The site on this target, an RNA polymerase sigma-70 region 4 domain-containing protein from Micrococcaceae, poses a problem of mixed chemistry. Its strands expose aromatic rings among polar and acidic side chains, its loops carry arginines, and an adjoining helix mixes hydrophobic groups with carboxylates. A binder has to cover the greasy parts while accommodating charges of both signs.

The target sequence is: MTLHVTAVRDGRFWFVTSDDIENFYTQARNLAEIPVMARDLASQLTGRPESDFNVEVSIDTPEVTAHLLEAAALAAKAEELKAESARERRAAALVLRRQGVTVRDIGTVLGVSHQRAQQLVSR

The starting design is a 93-residue minibinder that meets the site with its first two helices: SREEKRRAVRKNVVLIVLKAVQEEIPDLTEEEFKEVISIGFNFFFELVDEILDEFPDIPEEEIDEIVEEKAREFARAMRRIYRRRQRRRGFRR

Structure prediction before any mutation:
């Protein structure tokens, strides 16, 4: 049986709960101890041997999770801004190409290598 | 071994506290029960750790007896607190 438990930091301990078994509450000093304490309680509450339980631990740290979500959002925005910058540089290269400027001179104007300028004007 | 003894004592604390709160305050909501149990676990895990640090050779049965008696006292104290809160907020019914 897979036993899903949630661990929340509470003082110096992890408070461990589960919705899979009624009245399931236990505690652990560290995360590694959680499966041991959870299997023992599950065995006592159900009468089944501890070996019947496969413990899956979810760590509920909402403040940490909120910071991680904001970091991911900022990373996604940075990628969007990089893509926009790349599109503007390509547009600049294409203006020069339409004016008949050589690829070498396009590279000089944009401050990039001849090879990079070629890449910007290719489709 | 000493680690097995500590683990056995902690496992018993969990069961003793759960039983005492269930017997003394059977009408708690799920959220109230979770709150009471969290408070009790923090207190009793610290208590047994301190007992075992100072008296490493104490029989487990003596720790269990201490915890059982104090867990009932804890549950009765929490019962008074939660019944007072229920009356102030109308949760008593």
């Amino acid at each position: 049986m897979t036993l899903h438990v949630t661990a929340v930091r509470d003082g110096r301990f992890w408070f461990v709960t589960s919705d899979d078994i009624e009245n399931f509450y236990t505690q652990a000093r560290n995360l590694a101890e959680i499966p041991v304490m959870a299997r023992d309680l599950a065995s006592q509450l159900t009468g089944r041997p501890e070996s019947d339980f496969n413990v899956e631990v979810s760590i509920d740290t909402p403040e940490v999770t909120a910071h991680l979500l904001e970091a991911a959002a900022l990373a996604a925005k940075a990628e969007e801004l990089k893509a926009e910058s790349a599109r503007e540089r390509r547009a600049a290269a294409l203006v020069l190409r339409r004016q008949g400027v050589t690829v070498r001179d396009i590279g000089t104007v944009l401050g990039v290598s001849h090879q990079r300028a070629q890449q910007l004007v290719s489709r | 071994s000493r680690e097995e003894k500590r683990r056995a004592v902690r496992k018993n604390v969990v069961l003793i506290v759960l039983k005492a709160v269930q017997e003394e305050i059977p009408d708690l909501t799920e959220e109230e029960f979770k709150e009471v149990i969290s408070i009790g676990f923090n207190f009793f895990f610290e208590l047994v750790d301190e007992i075992l640090d100072e008296f490493p050779d104490i029989p487990e049965e003596e720790i269990d007896e201490i915890v059982e008696e104090k867990a009932r006292e804890f549950a009765r104290a929490m019962r008074r607190i939660y019944r007072r809160r229920q009356r102030r907020r109308g949760f008593r019914r």

Nothing here is measured; the structures and outcomes are all computed predictions. Each trial mutates the best design so far, which we call the parent.

## Trial 1: R10A and L18V

On binder helix 1, Arg10 forms a salt bridge with target Glu33 but lies against the like-charged Arg29, while Leu18 rests on target Tyr25. Computationally, the binder carrying R10A and L18V binds comparably to the parent, which stays. Ala10 only grazes target Met37, and Val18 still reaches Tyr25. Losing an attraction and a repulsion together may roughly cancel.

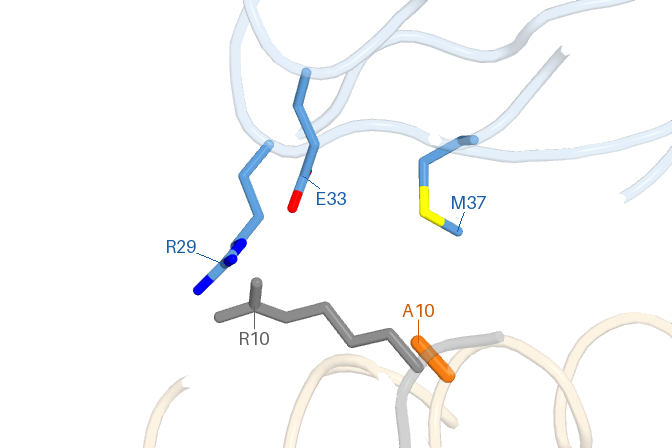
R10A, with the old side chain in gray, the new one in orange, and target Arg29, Glu33 and Met37 in blue. These views use one predicted model apiece and draw its polar contacts as dashes; a bond that most other predictions lack is treated as absent in the text.

## Trial 2: I37Y and E46Y

On binder helix 2, Ile37 touches target Phe15 and Tyr25, while Glu46 pairs with target Arg12 and contacts Phe13. The double variant's predicted affinity is lower than the parent's. It has no reliable placement on the target, so its contacts cannot be read. Crowding at position 37, the missing charge at 46, or both could be responsible.

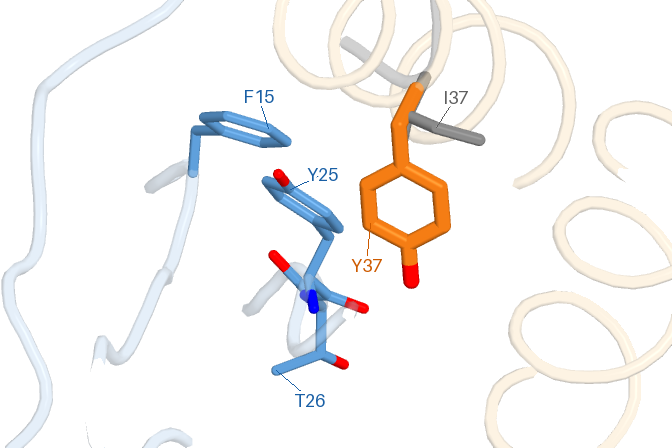
I37Y laid onto the parent's pose, beside target Phe15, Tyr25 and Thr26.

## Trial 3: I37K

Binder Ile37, against target Phe15 and Tyr25, now changes alone. I37K is predicted to render the binder less potent at binding the target. The docking is again uncertain, but with both lysine and tyrosine appearing in poorer variants, this spot may prefer a compact aliphatic group.

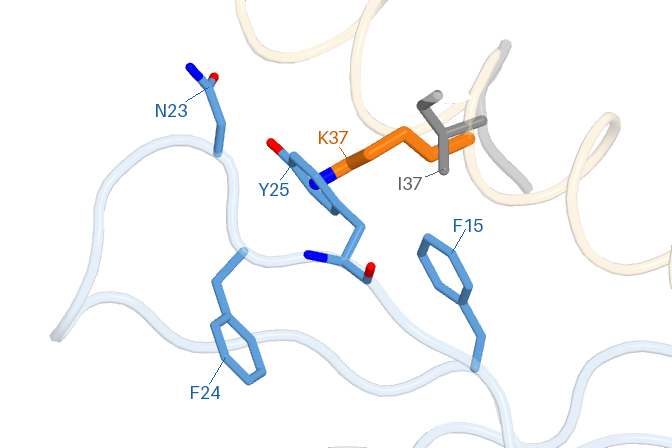
I37K laid onto the parent's pose, near target Phe15, Asn23, Phe24 and Tyr25.

## Trial 4: F41S

Binder Phe41, in the middle of helix 2, spans Phe15, Tyr25, Thr26 and Gln27 on the target's strands. Computationally, the binder carrying F41S binds less favorably than the parent. No dependable complex emerges. Serine is probably too small and polar to cover this surface.

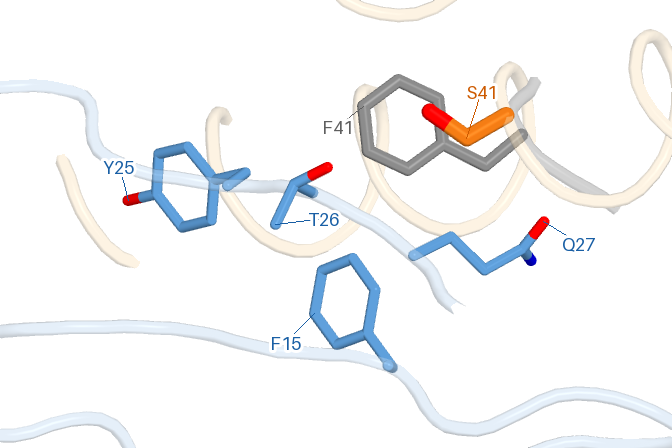
F41S superimposed on the parent's pose, with target Phe15, Tyr25, Thr26 and Gln27.

## Trial 5: S38R

Binder Ser38, on helix 2, hydrogen-bonds to target Asp10 and touches Phe15. The S38R variant's predicted affinity is far higher than the parent's, and it becomes the new parent. Arg38 forms a salt bridge with Asp10 and lies along both residues. Arginine plausibly suits an acid beside a ring, offering a charged tip to one and a long stem to the other.

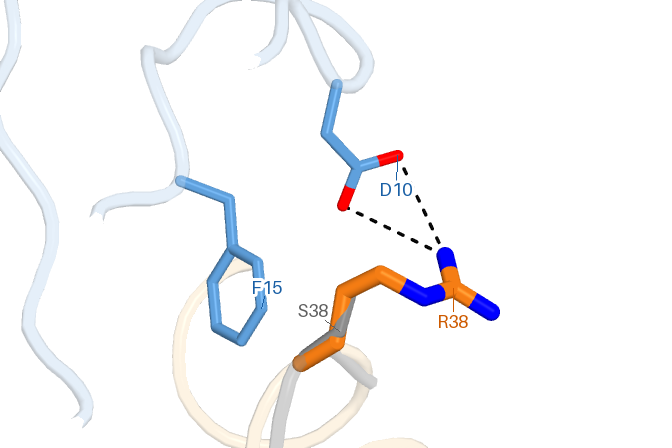
S38R with target Asp10 and Phe15.

## Trial 6: L15T and E30V

Binder Leu15, on helix 1, contacts target Gln44, while Glu30, on helix 2, just brushes target Tyr25. In the prediction, L15T and E30V together make the binder less potent and are dropped. Thr15 hydrogen-bonds to Gln44 and Val30 remains peripheral, but binder Lys34 loses target Phe15 and binder Ile37 loses Tyr25. That looser aromatic coverage may outweigh the new bond, though neither mutation can be singled out.

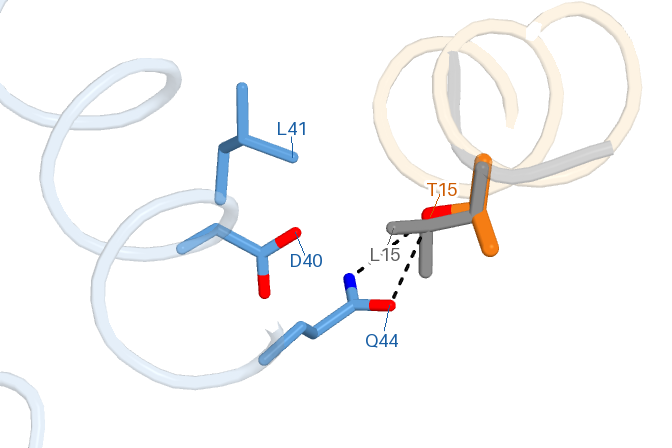
L15T with target Asp40, Leu41 and Gln44.

## Trial 7: N42R

Binder Asn42, one turn from Arg38, hydrogen-bonds to target Asp10. Computationally, the binder carrying N42R binds more favorably than the parent and replaces it. Arg42 gives Asp10 a second salt bridge. Binder Phe41 also gains a backbone hydrogen bond with target Gln27, and binder Phe45 reaches target Ala28, suggesting that helix 2 sits more snugly against the strand.

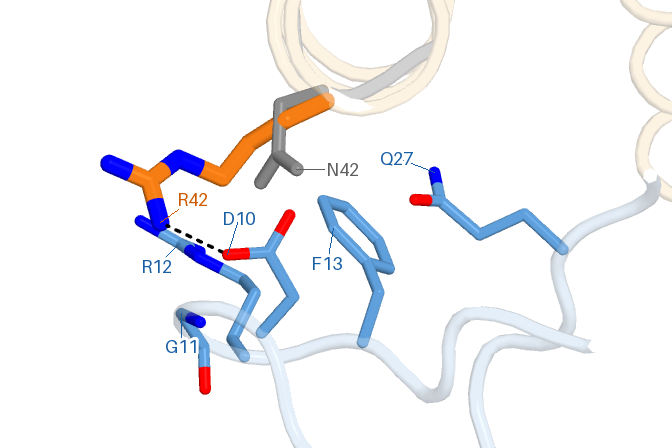
N42R with target Asp10, Gly11, Arg12, Phe13 and Gln27.

## Trial 8: R7Y

In this parent, binder Arg7 on helix 1 pairs with target Glu33 and leans on Val36. The R7Y variant's modelled affinity is lower than the parent's. Tyr7 touches both residues without the salt bridge, while binder Arg42 and Phe45 lose packing against target Asp10 and Ala28, respectively. The bulky ring may disturb how the whole binder sits.

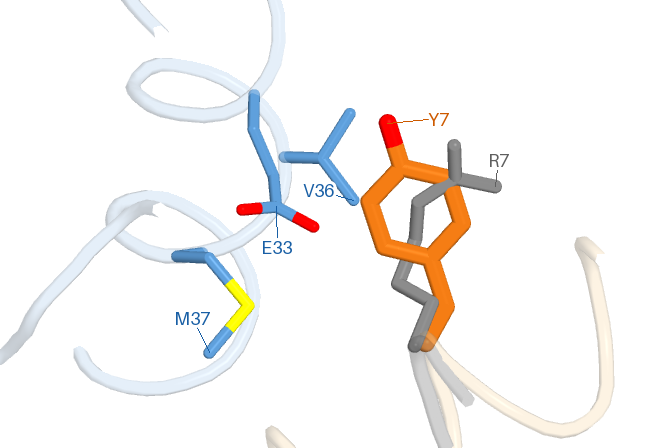
R7Y with target Glu33, Val36 and Met37.

## Trial 9: R38F

Binder Arg38 lies over target Asp10 and Phe15, pairing with the acid. R38F is predicted to render the binder far less potent. Phe38 touches the same two residues but cannot form a salt bridge, and the backbone bond between binder Phe41 and target Gln27 disappears. Filling the space is apparently no substitute for a polar partner to Asp10.

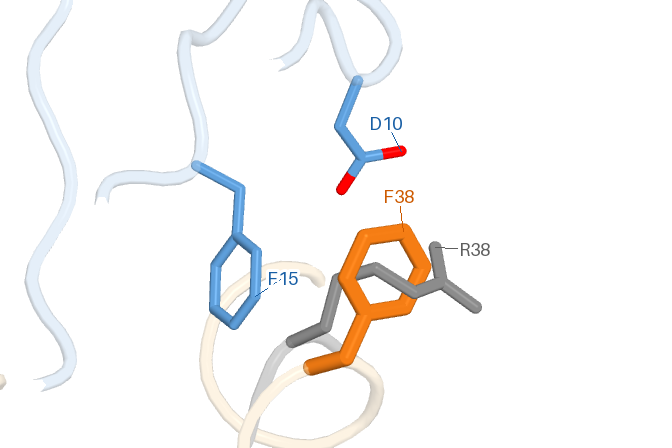
R38F with target Asp10 and Phe15.

## Trial 10: K34I

Binder Lys34, on helix 2, stretches across target Phe15 and Tyr25. Computationally, the binder carrying K34I binds less favorably than the parent. Ile34 touches the same rings, so the contacts do not explain the difference.

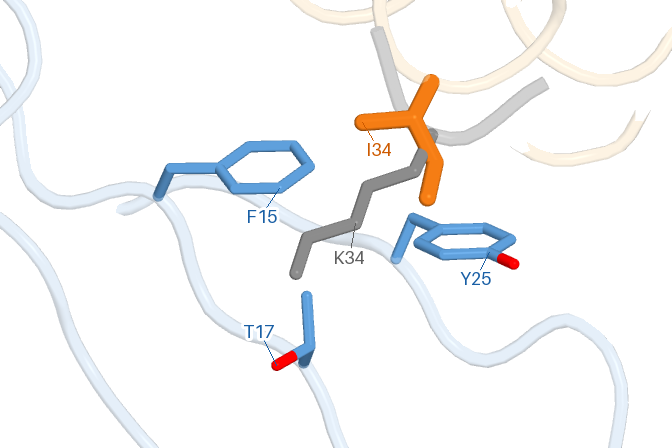
K34I with target Phe15, Thr17 and Tyr25.

## Trial 11: F41E

Binder Phe41 covers target Phe15 and Tyr25 through Gln27, now with the backbone bond as well. The F41E variant's predicted affinity is far below the parent's, and its position on the target is unresolved. Burying a carboxylate against this uncharged patch would probably cost much of its hydration for little return.

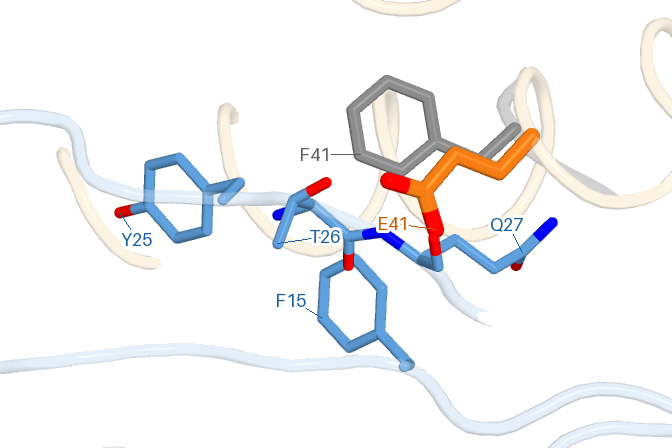
F41E laid onto the parent's pose, with target Phe15, Tyr25, Thr26 and Gln27.

## Trial 12: R42T

Binder Arg42 supplies one of the two salt bridges to target Asp10. R42T renders the binder far less potent in the prediction. Thr42 touches target Phe13 and hydrogen-bonds to Gln27, but leaves Asp10. The binder also loses the Arg7 salt bridge and the Phe41 backbone bond. Both asparagine and arginine reach Asp10, so that reach seems to matter here.

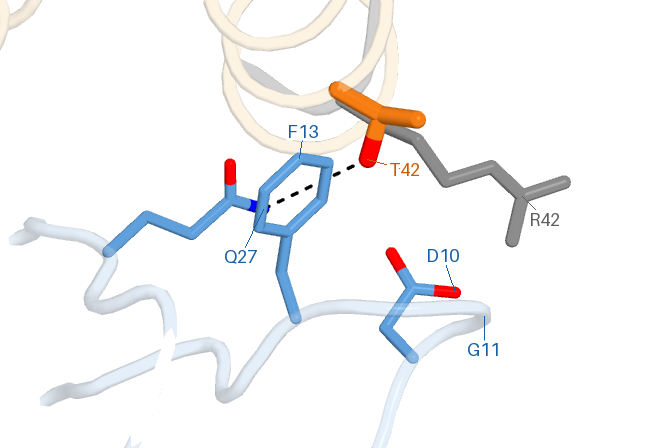
R42T with target Asp10, Gly11, Phe13 and Gln27.

## Trial 13: R7L and R10D

Binder Arg7 and Arg10 both pair with target Glu33; the first also touches target Val36, and the second sits near target Arg29. Computationally, the binder carrying R7L and R10D binds more favorably than the parent, and both mutations are carried forward.

Leu7 keeps the Val36 contact. The binder's new Asp10 forms a salt bridge with Arg29 and touches target Met37, although it lies near the like-charged Glu33. Binder Arg6 takes over pairing with Glu33, and binder Phe45 gains a backbone hydrogen bond with Arg29. Turning repulsion into attraction at Arg29 is a plausible explanation, but neither mutation is tested alone.

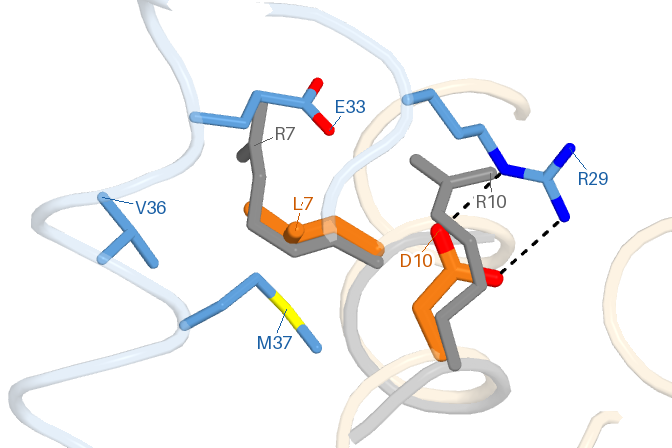
R10D and R7L with target Arg29, Glu33, Val36 and Met37.

## Trial 14: D10R and F41I

Binder Asp10 pairs with target Arg29, and binder Phe41 spans the strand patch around target Gln27. With D10R and F41I, predicted affinity is far lower than the parent's. Arg10 regains target Glu33 but again faces Arg29's positive charge, binder Arg6 loses its salt bridge, and Ile41 touches only Gln27. Poorer charge matching and thinner packing may both contribute.

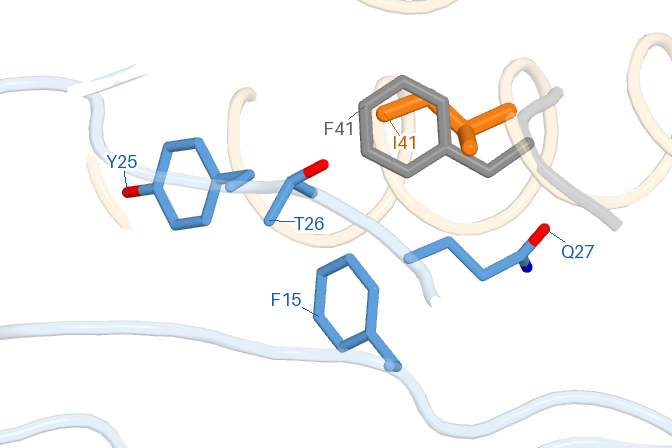
F41I with target Phe15, Tyr25, Thr26 and Gln27.

## Trial 15: F41R and F45H

Binder Phe41 covers the target's strands, and Phe45, a turn along, extends that cover over target Phe13, Gln27, Ala28 and Arg29. Together, F41R and F45H are predicted to render the binder far less potent. There is no trustworthy arrangement to inspect, but two polar replacements probably erode the hydrophobic center of the interface.

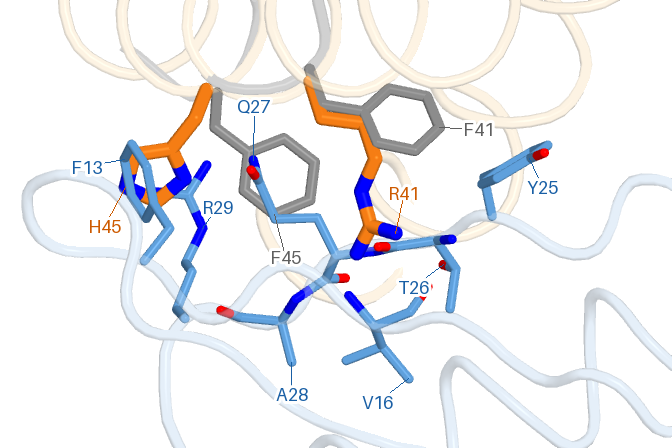
F41R and F45H laid onto the parent's pose, with target Phe13, Val16 and Tyr25 through Arg29.

## Trial 16: F41L

Binder Phe41, touching target Phe15, Tyr25, Thr26 and Gln27, next becomes leucine. Computationally, the binder carrying F41L binds comparably to the parent, which is retained. Leu41 gives up both rings but keeps Thr26, Gln27 and the backbone bond, and binder Arg42 adds another backbone bond with Gln27. Aromaticity therefore seems dispensable if a suitably shaped hydrophobic group covers the strand.

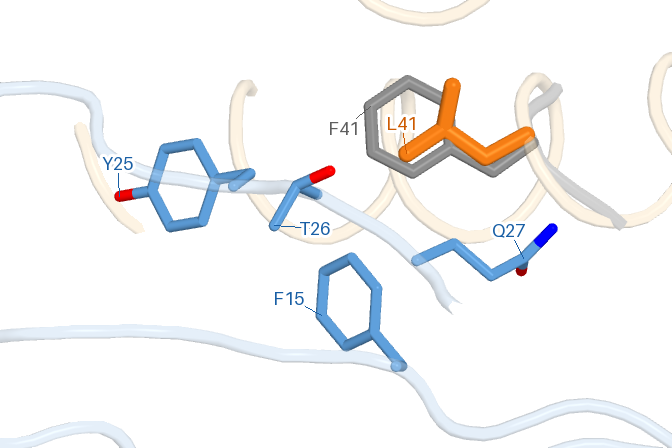
F41L with target Phe15, Tyr25, Thr26 and Gln27.

## Trial 17: F45E

Binder Phe45 nestles against target Phe13, Gln27, Ala28 and Arg29, with a backbone bond to the last. The F45E variant's computed affinity is far lower than the parent's. Glu45 retains only Phe13 and forms no salt bridge with Arg29, and binder Phe41 loses its backbone bond. Despite the nearby positive charge, this position appears to need broad nonpolar contact.

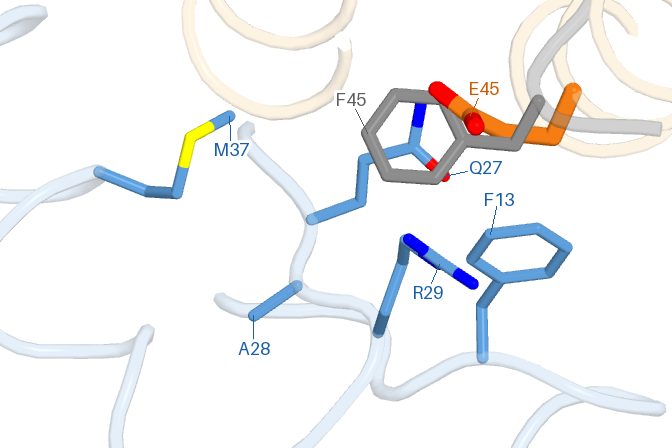
F45E with target Phe13, Gln27, Ala28, Arg29 and Met37.

## Trial 18: L15Q

Binder Leu15 meets Gln44 on the target's helix. L15Q is predicted to leave the binder about as potent as the parent, which stays. Gln15 keeps the same contact, suggesting that this position need not be hydrophobic.

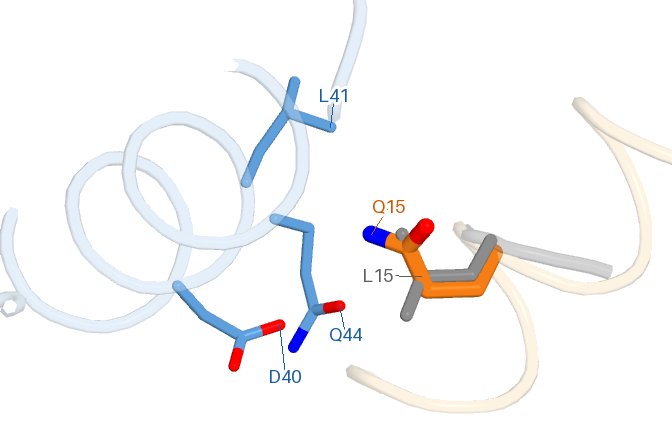
L15Q with target Asp40, Leu41 and Gln44.

## What the target wants

The best design overall is the trial 13 variant, carrying R7L, R10D, S38R and N42R. It is predicted to bind far better than the start, with a confidently modelled interface.

Its sequence is: SREEKRLAVDKNVVLIVLKAVQEEIPDLTEEEFKEVIRIGFRFFFELVDEILDEFPDIPEEEIDEIVEEKAREFARAMRRIYRRRQRRRGFRR

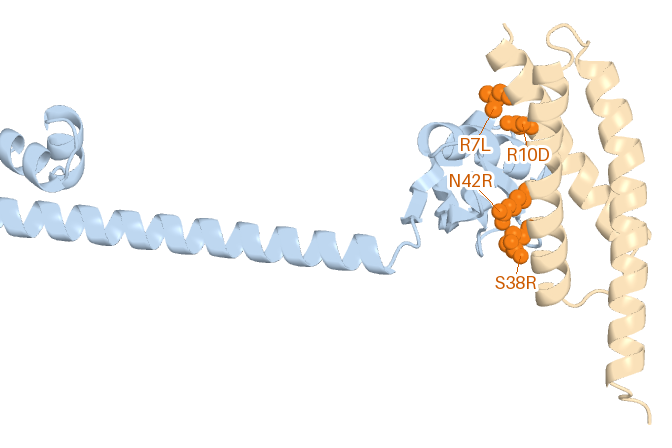
The final complex, with the target in pale blue, the binder in pale orange, and side chains that differ from the start as orange spheres.

The predictions favor a hydrophobic center on binder helix 2, laid across the target's strands: phenylalanine or leucine at 41, phenylalanine at 45 and isoleucine at 37. Beside it, they favor arginines at 38 and 42, both reaching target Asp10, with the larger gain coming at 38. Lysine is preferred to isoleucine at 34, for reasons that remain unclear.

On binder helix 1, they favor leucine at 7 together with aspartate at 10, a combination that covers target Val36, pairs with target Arg29 and leaves target Glu33 to binder Arg6. Position 15 accepts leucine or glutamine.

They argue against small polar or charged residues at binder position 41, a carboxylate at 45, lysine at 37, tyrosine at 7, and side chains at 38 or 42 that offer target Asp10 no polar partner.